Nanobody recognition of a DUF6572 domain-containing protein

The target was a DUF6572 domain-containing protein from Xanthomonadaceae: MSEFDLDNKHPIPDLGVIDVNSVKKDAGAELHIVIATPLQADERSLERLIRKIEAYLGYIQSDEYSRQCGTPSASTTRIVVDIHPESDRMAFELLSRSRDWVTDNGATLVVAPLDLTPLQ

The starting nanobody, numbered sequentially along its chain, was: QVQLVESGGGLVQAGGSLRLSCAASGYTGSIFSQGWYRQAPGKERELVAGIFKPPDFTYYADSVKGRFTISRDNAKNTVYLQMNSLKPEDTAVYYCAARDAQSDGDRYWGQGTQVTVSS

Co-folded model of the target and the binder:
Amino acid sequence: MSEFDLDNKHPIPDLGVIDVNSVKKDAGAELHIVIATPLQADERSLERLIRKIEAYLGYIQSDEYSRQCGTPSASTTRIVVDIHPESDRMAFELLSRSRDWVTDNGATLVVAPLDLTPLQ
Amino acid sequence: QVQLVESGGGLVQAGGSLRLSCAASGYTGSIFSQGWYRQAPGKERELVAGIFKPPDFTYYADSVKGRFTISRDNAKNTVYLQMNSLKPEDTAVYYCAARDAQSDGDRYWGQGTQVTVSS
Repeated sequence: MSEFDLDNKHPIPDLGVIDVNSVKKDAGAELHIVIATPLQADERSLERLIRKIEAYLGYIQSDEYSRQCGTPSASTTRIVVDIHPESDRMAFELLSRSRDWVTDNGATLVVAPLDLTPLQ
Repeated sequence: QVQLVESGGGLVQAGGSLRLSCAASGYTGSIFSQGWYRQAPGKERELVAGIFKPPDFTYYADSVKGRFTISRDNAKNTVYLQMNSLKPEDTAVYYCAARDAQSDGDRYWGQGTQVTVSS
């Protein structure tokens, strides 16, 4: 695994995996990107986010995905980015700008800031 | 073989403007990112502005935000850097860079164009 693909100390530590895969037969799929620590706006971090999304789109277009879920479509496949709310606003802007790209490739991009409110 | 050719550099008074162009030729694949870098004497090369595609997102160094604008003409494979409100600290050799769509592809560099801002 290349040093770019894996960086356990980065908020996006592994470009080679689907972080959470919630596939429901005939009900679509939710594929989660989990960013549990604040993502900064340096070039490497923005590139890792783009590549993570690209890897998910590649999986969605794979034979393996088709066998599990049938024909993918933007209405049945969601990429959910569970992102730390203290991440740089440029990361949120990049995600906003990525919506059309994701739709053009057969999924819907959903941005879901993590709720860090303590429970009692 | 990909070639990047910068143009538009020169000598300008502080507060002035320049427009840099970077034409790409010999390119047969997609471009993942294109951008401008600069290097002042005795300093390391630094990112000035970039465009990622996909998702067609622009990015600027803090020192140039609000003064510089990057844009791309996809039909001509040309990237522009509009530099306004120039300061002496913007003096540097400006390099165009491009990276192909492969995740591990090498970055291609132009020869550089000198920008000198006099006080």

All structures and effects on binding described here were computed, not observed in experiments.

Round 1. The binder's CDR2 was mutated from F to S at position 52, where the ring had rested against target I50. The modelled interface deteriorated, and the variant could not be placed reliably. Small, polar serine probably left the isoleucine without a nonpolar partner. The starting sequence remained the working design.

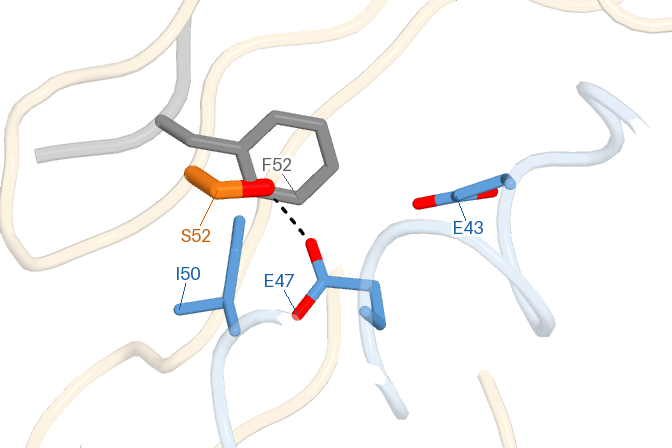
F to S at position 52 near target E43, E47 and I50, with the old side chain gray, the new one orange and target residues blue. The close-ups each come from a single predicted structure, whose polar contacts are dashed; a bond that most other predictions lack is treated as absent in the text.

Round 2. The mutation was P to A at position 54, a CDR2 residue lying against target W101. Predicted binding improved, and the variant became the working design. Alanine kept the tryptophan contact, so the contacts did not explain the gain; removing the proline ring may have let the loop relax.

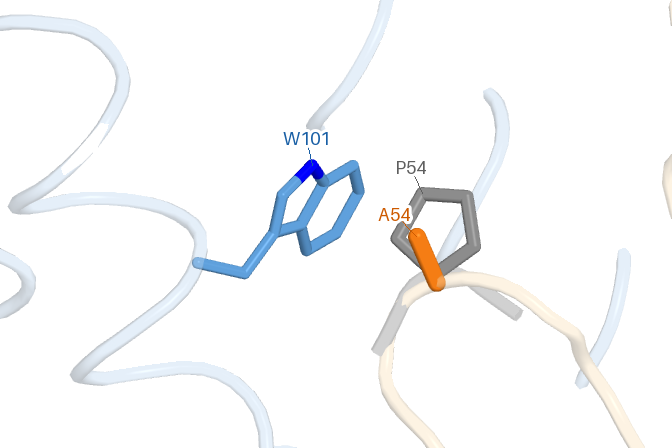
P to A at position 54, beside target W101.

Round 3. Three mutations came together: F to L at position 32, Q to D at 102 and S to D at 103. In CDR1, F32 had covered target E47, I50, R51 and E54. In CDR3, the Q102 backbone had hydrogen-bonded to R51, which S103 only grazed. The variant came out far behind in the prediction and was dropped. No dependable binding geometry emerged. Losing the broad ring or adding acids near an acidic helix could have been responsible.

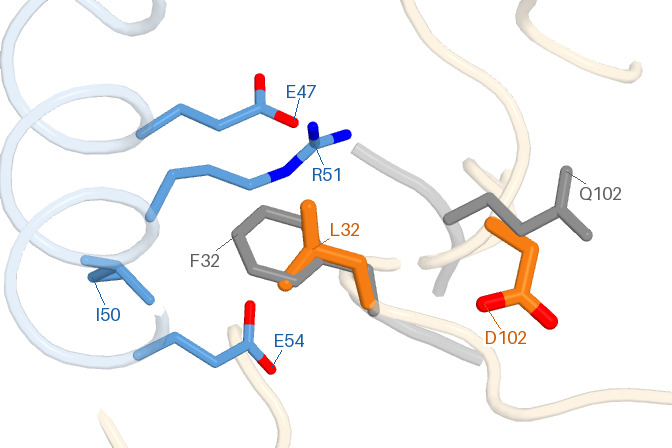
F to L at position 32 and Q to D at 102, with target E47, I50, R51 and E54.

Round 4. CDR3 received A to R at position 101 and D to R at 104. The A101 backbone had hydrogen-bonded to target R51, while D104 had brushed target S2. The modelled interaction got much stronger, and both mutations were kept. R101 preserved the backbone bond and formed a salt bridge with target E54. R104 lay against target F4 and paired with D5, and the binder's S103 gained a backbone bond to R51. Charge complementarity apparently outweighed R104's closeness to the like-charged R51, although neither arginine was introduced alone.

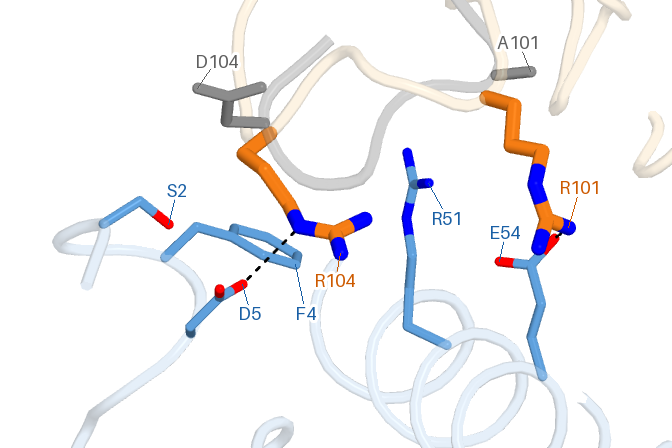
A to R at position 101 and D to R at 104, with target S2, F4, D5, R51 and E54.

Round 5. CDR2 was changed from P to T at position 55, D to E at 56 and F to L at 57. P55 had touched target I50, S98 and W101, D56 had skimmed R97, and F57 had spanned M90, E93, L94 and R97. Predicted binding was greatly reduced, and the variant was discarded. T55 lost I50, while E56 and L57 kept their predecessors' partners, and some contacts appeared elsewhere. Leucine may have filled the patch less fully than phenylalanine, but its effect was not isolated.

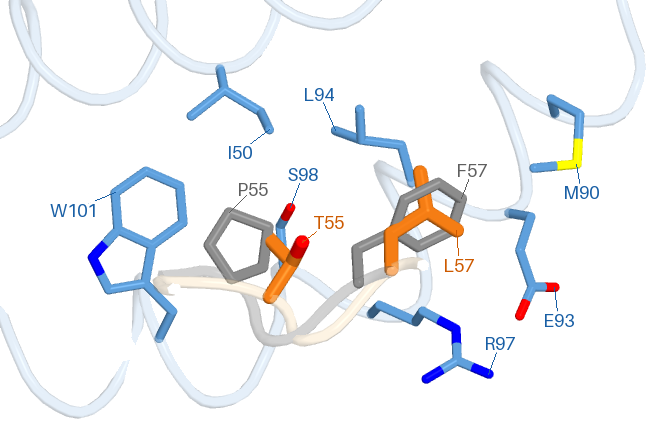
P to T at position 55 and F to L at 57, with target I50, M90, E93, L94, R97, S98 and W101.

Round 6. Y to Q at position 59 accompanied R to Y at 99. The binder's Y59 had leaned on target E43 and hydrogen-bonded to it, and R99 had formed a salt bridge with target E47. The modelled interface deteriorated sharply, and neither mutation was kept. The binder's placement became uncertain, plausibly because its hold on both glutamates was disturbed.

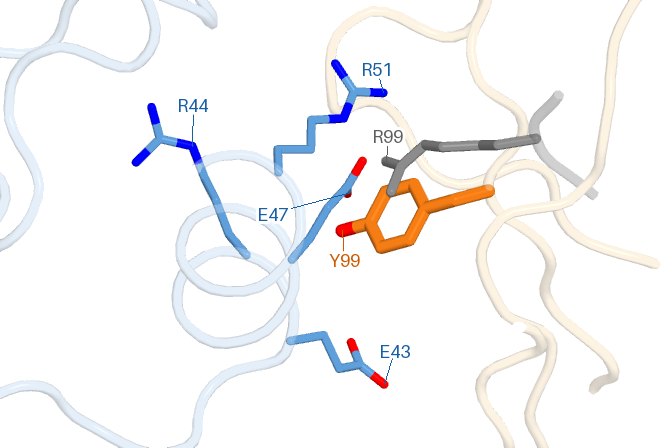
R to Y at position 99, with target E43, R44, E47 and R51.

Round 7. The mutation was F to Y at position 32, whose ring had lain across target E47, I50 and R51. This variant came out far behind in the prediction and was set aside. Tyrosine hydrogen-bonded to E47 but lost I50, and the binder's R101 and S103 lost their backbone bonds to R51. Accommodating the hydroxyl may have disturbed neighbouring CDR3.

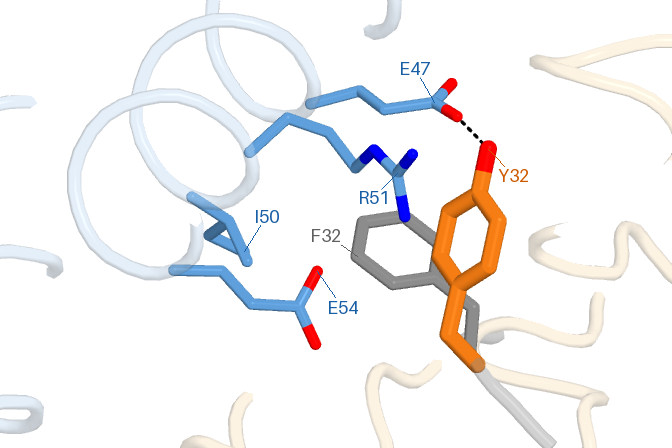
F to Y at position 32, with target E47, I50, R51 and E54.

Round 8. P to V at position 55 replaced the residue nestled among target I50, S98 and W101. Predicted binding was essentially unchanged, and the working design retained proline. Valine held S98 and W101 without reaching I50, suggesting that neither that contact nor the proline ring was indispensable.

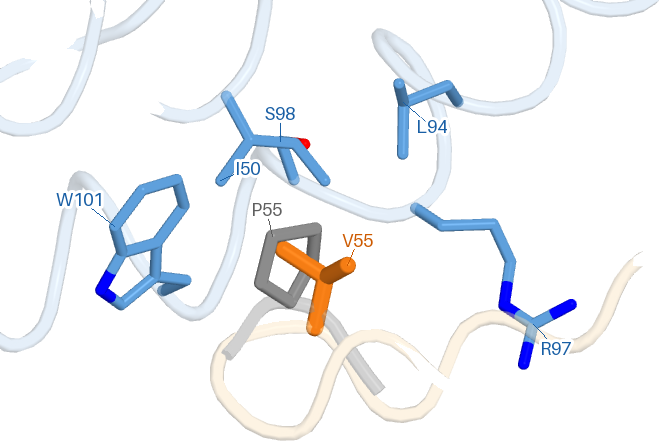
P to V at position 55, with target I50, L94, R97, S98 and W101.

Round 9. R to Y at position 99 was made alone, replacing the salt-bridge partner of target E47. The modelled interaction got much weaker, so arginine stayed. The complex could not be modelled with confidence. This mutation was thus sufficient for a loss like that of round 6, probably because a bulky, neutral ring could not replace the positive charge.

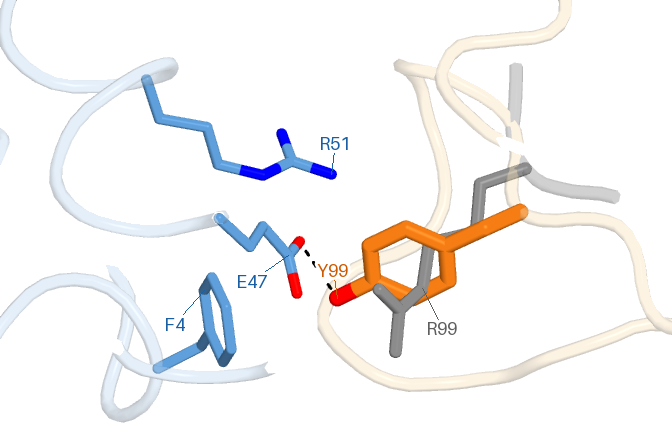
R to Y at position 99, with target F4, E47 and R51.

Round 10. The mutations were F to A at position 52, P to L at 55 and R to L at 101. F52 had contacted target L46, E47 and I50, P55 had met I50, S98 and W101, and the binder's R101 had engaged R51 and E54. Predicted binding fell steeply, and all three were discarded. No reliable arrangement was found. Shrinking residue 52, as in round 1, and removing the salt bridge to E54 were both plausible causes.

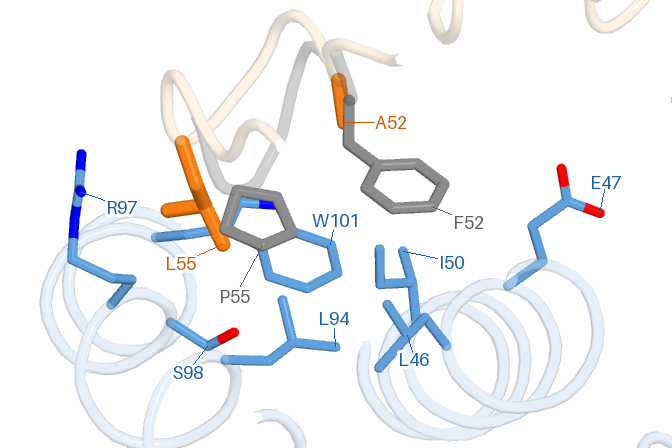
F to A at position 52 and P to L at 55, overlaid on the working design's pose, with target L46, E47, I50, S98 and W101.

Round 11. R to K at position 99 again altered the residue paired with target E47. The variant came out ahead in the prediction and became the working design. Lysine preserved the salt bridge and also settled against the glutamate. Taken with the tyrosine result, this suggested a site suited to a slender, positive side chain.

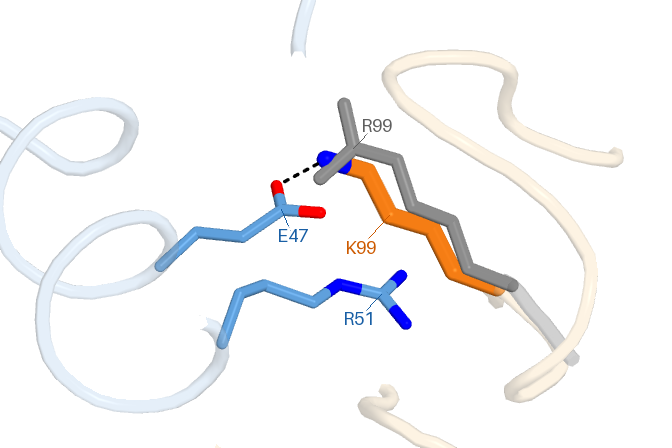
R to K at position 99, with target E47 and R51.

Round 12. A to G at position 54 was combined with Y to T at 59. The alanine had contacted target W101, and the tyrosine had rested on target E43 and hydrogen-bonded to it. The modelled interface deteriorated, and the pair was not retained. G54 made only glancing contact with W101, while T59 lost E43 and just reached L46. Both replacements were probably too short.

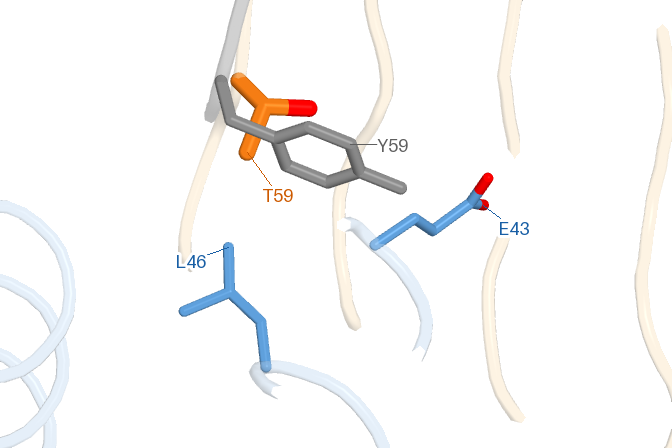
Y to T at position 59, with target E43 and L46.

Round 13. The binder received F to M at position 52, K to V at 53 and D to L at 100. F52 had lain against target L46, E47 and I50, K53 had no persistent partner, and D100 had grazed R51. The modelled interaction got stronger, and all three entered the working design. M52 kept L46 and I50 and exchanged E47 for L94, V53 still had no steady contact, and the L100 backbone hydrogen-bonded to R51. Flexible methionine may have fitted the nonpolar patch better, and removing an acid may have helped, but the contributions were not separated.

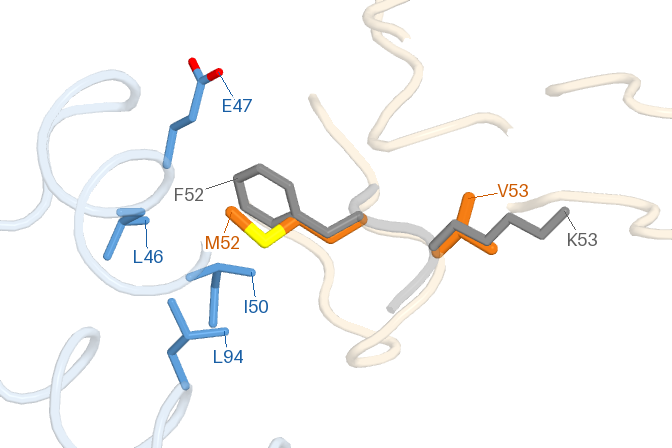
F to M at position 52 and K to V at 53, with target L46, E47, I50 and L94.

Round 14. F to Y at position 32 was paired with R to K at 104. F32 had covered target E47, I50 and R51, while R104 had touched target F4 and R51 and bridged to D5. Predicted binding was reduced, and the working design stood. K104 kept those partners, but Y32 lost R51. Elsewhere in the binder, G105 gained a backbone bond to E47, K99 fitted less closely against E47, and S103 lost its bond to R51. Given round 7, tyrosine was the likelier cause.

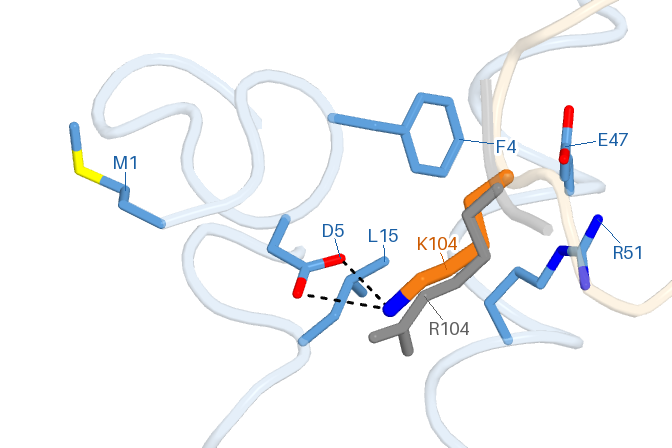
R to K at position 104, with target F4, D5, E47 and R51.

Round 15. The mutations were F to W at position 57 and R to H at 101. F57 had spanned target M90, E93, L94 and R97, and R101 had made a backbone bond to R51 and a salt bridge with E54. The variant came out far behind in the prediction and was dropped. W57 kept the same partners, and H101 kept the backbone bond but offered E54 only a hydrogen bond. Binder M52, Y59 and S103 also lost contacts, although K99 gained a salt bridge to E43. The lost charge, the larger ring or both may have unsettled the interface.

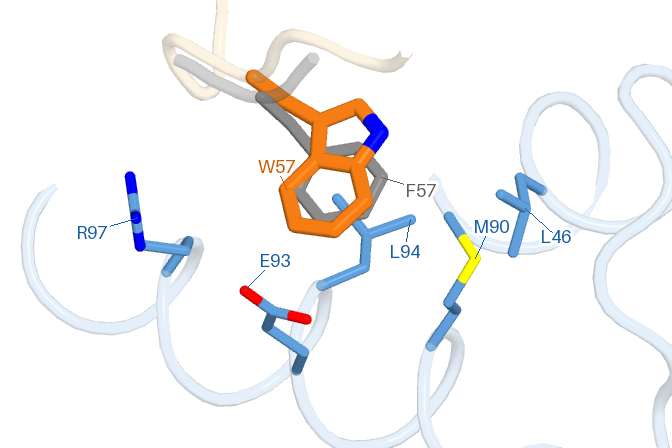
F to W at position 57, with target L46, M90, E93, L94 and R97.

Round 16. D to E at position 56 joined L to Y at 100 and S to D at 103. All three original residues had made backbone hydrogen bonds, D56 to target R97 and the others to target R51. Predicted binding stayed about level, and the mutations were not adopted. Y100 kept its bond, whereas E56 and D103 only brushed their partners. Binder A54 and R101 also lost close contact with target W101 and E54, respectively. The contacts did not explain why these losses were tolerated.

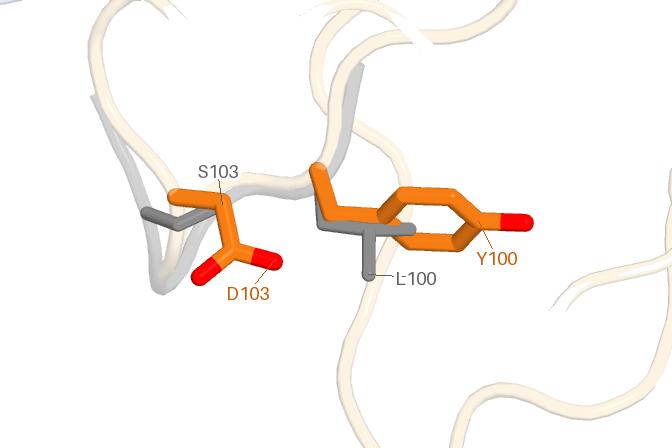
L to Y at position 100 and S to D at 103, with no target residue near enough to be drawn.

The best design overall came from round 13 and carried M52, V53, A54, K99, L100, R101 and R104. Its interface was modelled with confidence, and its predicted binding was greatly improved over the start.

Its sequence was: QVQLVESGGGLVQAGGSLRLSCAASGYTGSIFSQGWYRQAPGKERELVAGIMVAPDFTYYADSVKGRFTISRDNAKNTVYLQMNSLKPEDTAVYYCAAKLRQSRGDRYWGQGTQVTVSS

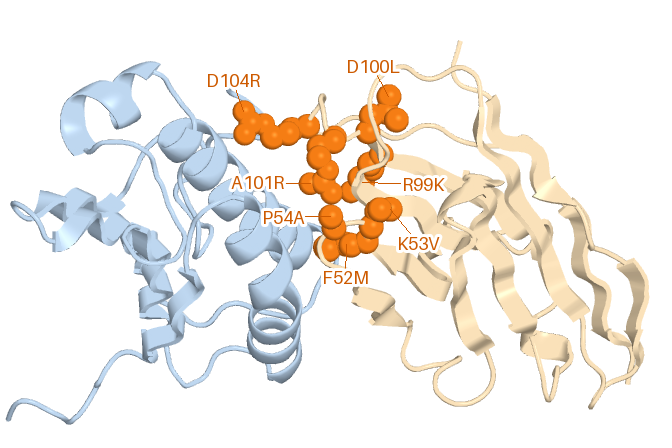
The whole final complex, with the target pale blue, the binder pale orange and side chains that differ from the start as orange spheres.

Against this target, the predictions favored positive side chains in CDR3 facing acidic residues: K99 at target E47, R101 at E54 and R104 at D5 and F4. Target R51 was hydrogen-bonded by the backbone at binder positions 100, 101 and 103. Target E43 was held by binder Y37, L47, Y59 and R107, of which only Y59 was varied, and never alone.

The predictions also favored closely fitted nonpolar residues: F32 over target I50 and its charged neighbours, a large hydrophobic residue such as M52 among L46, I50 and L94, A54 and proline or valine at 55 beside W101, and F57 across M90, E93, L94 and R97. The clearest changes to avoid were tyrosine at 32 or 99 and a small polar residue at 52. Removing the charge at 101, resizing the ring at 57 and shortening 54 or 59 were also disfavored in the predictions, though only in combination with other mutations.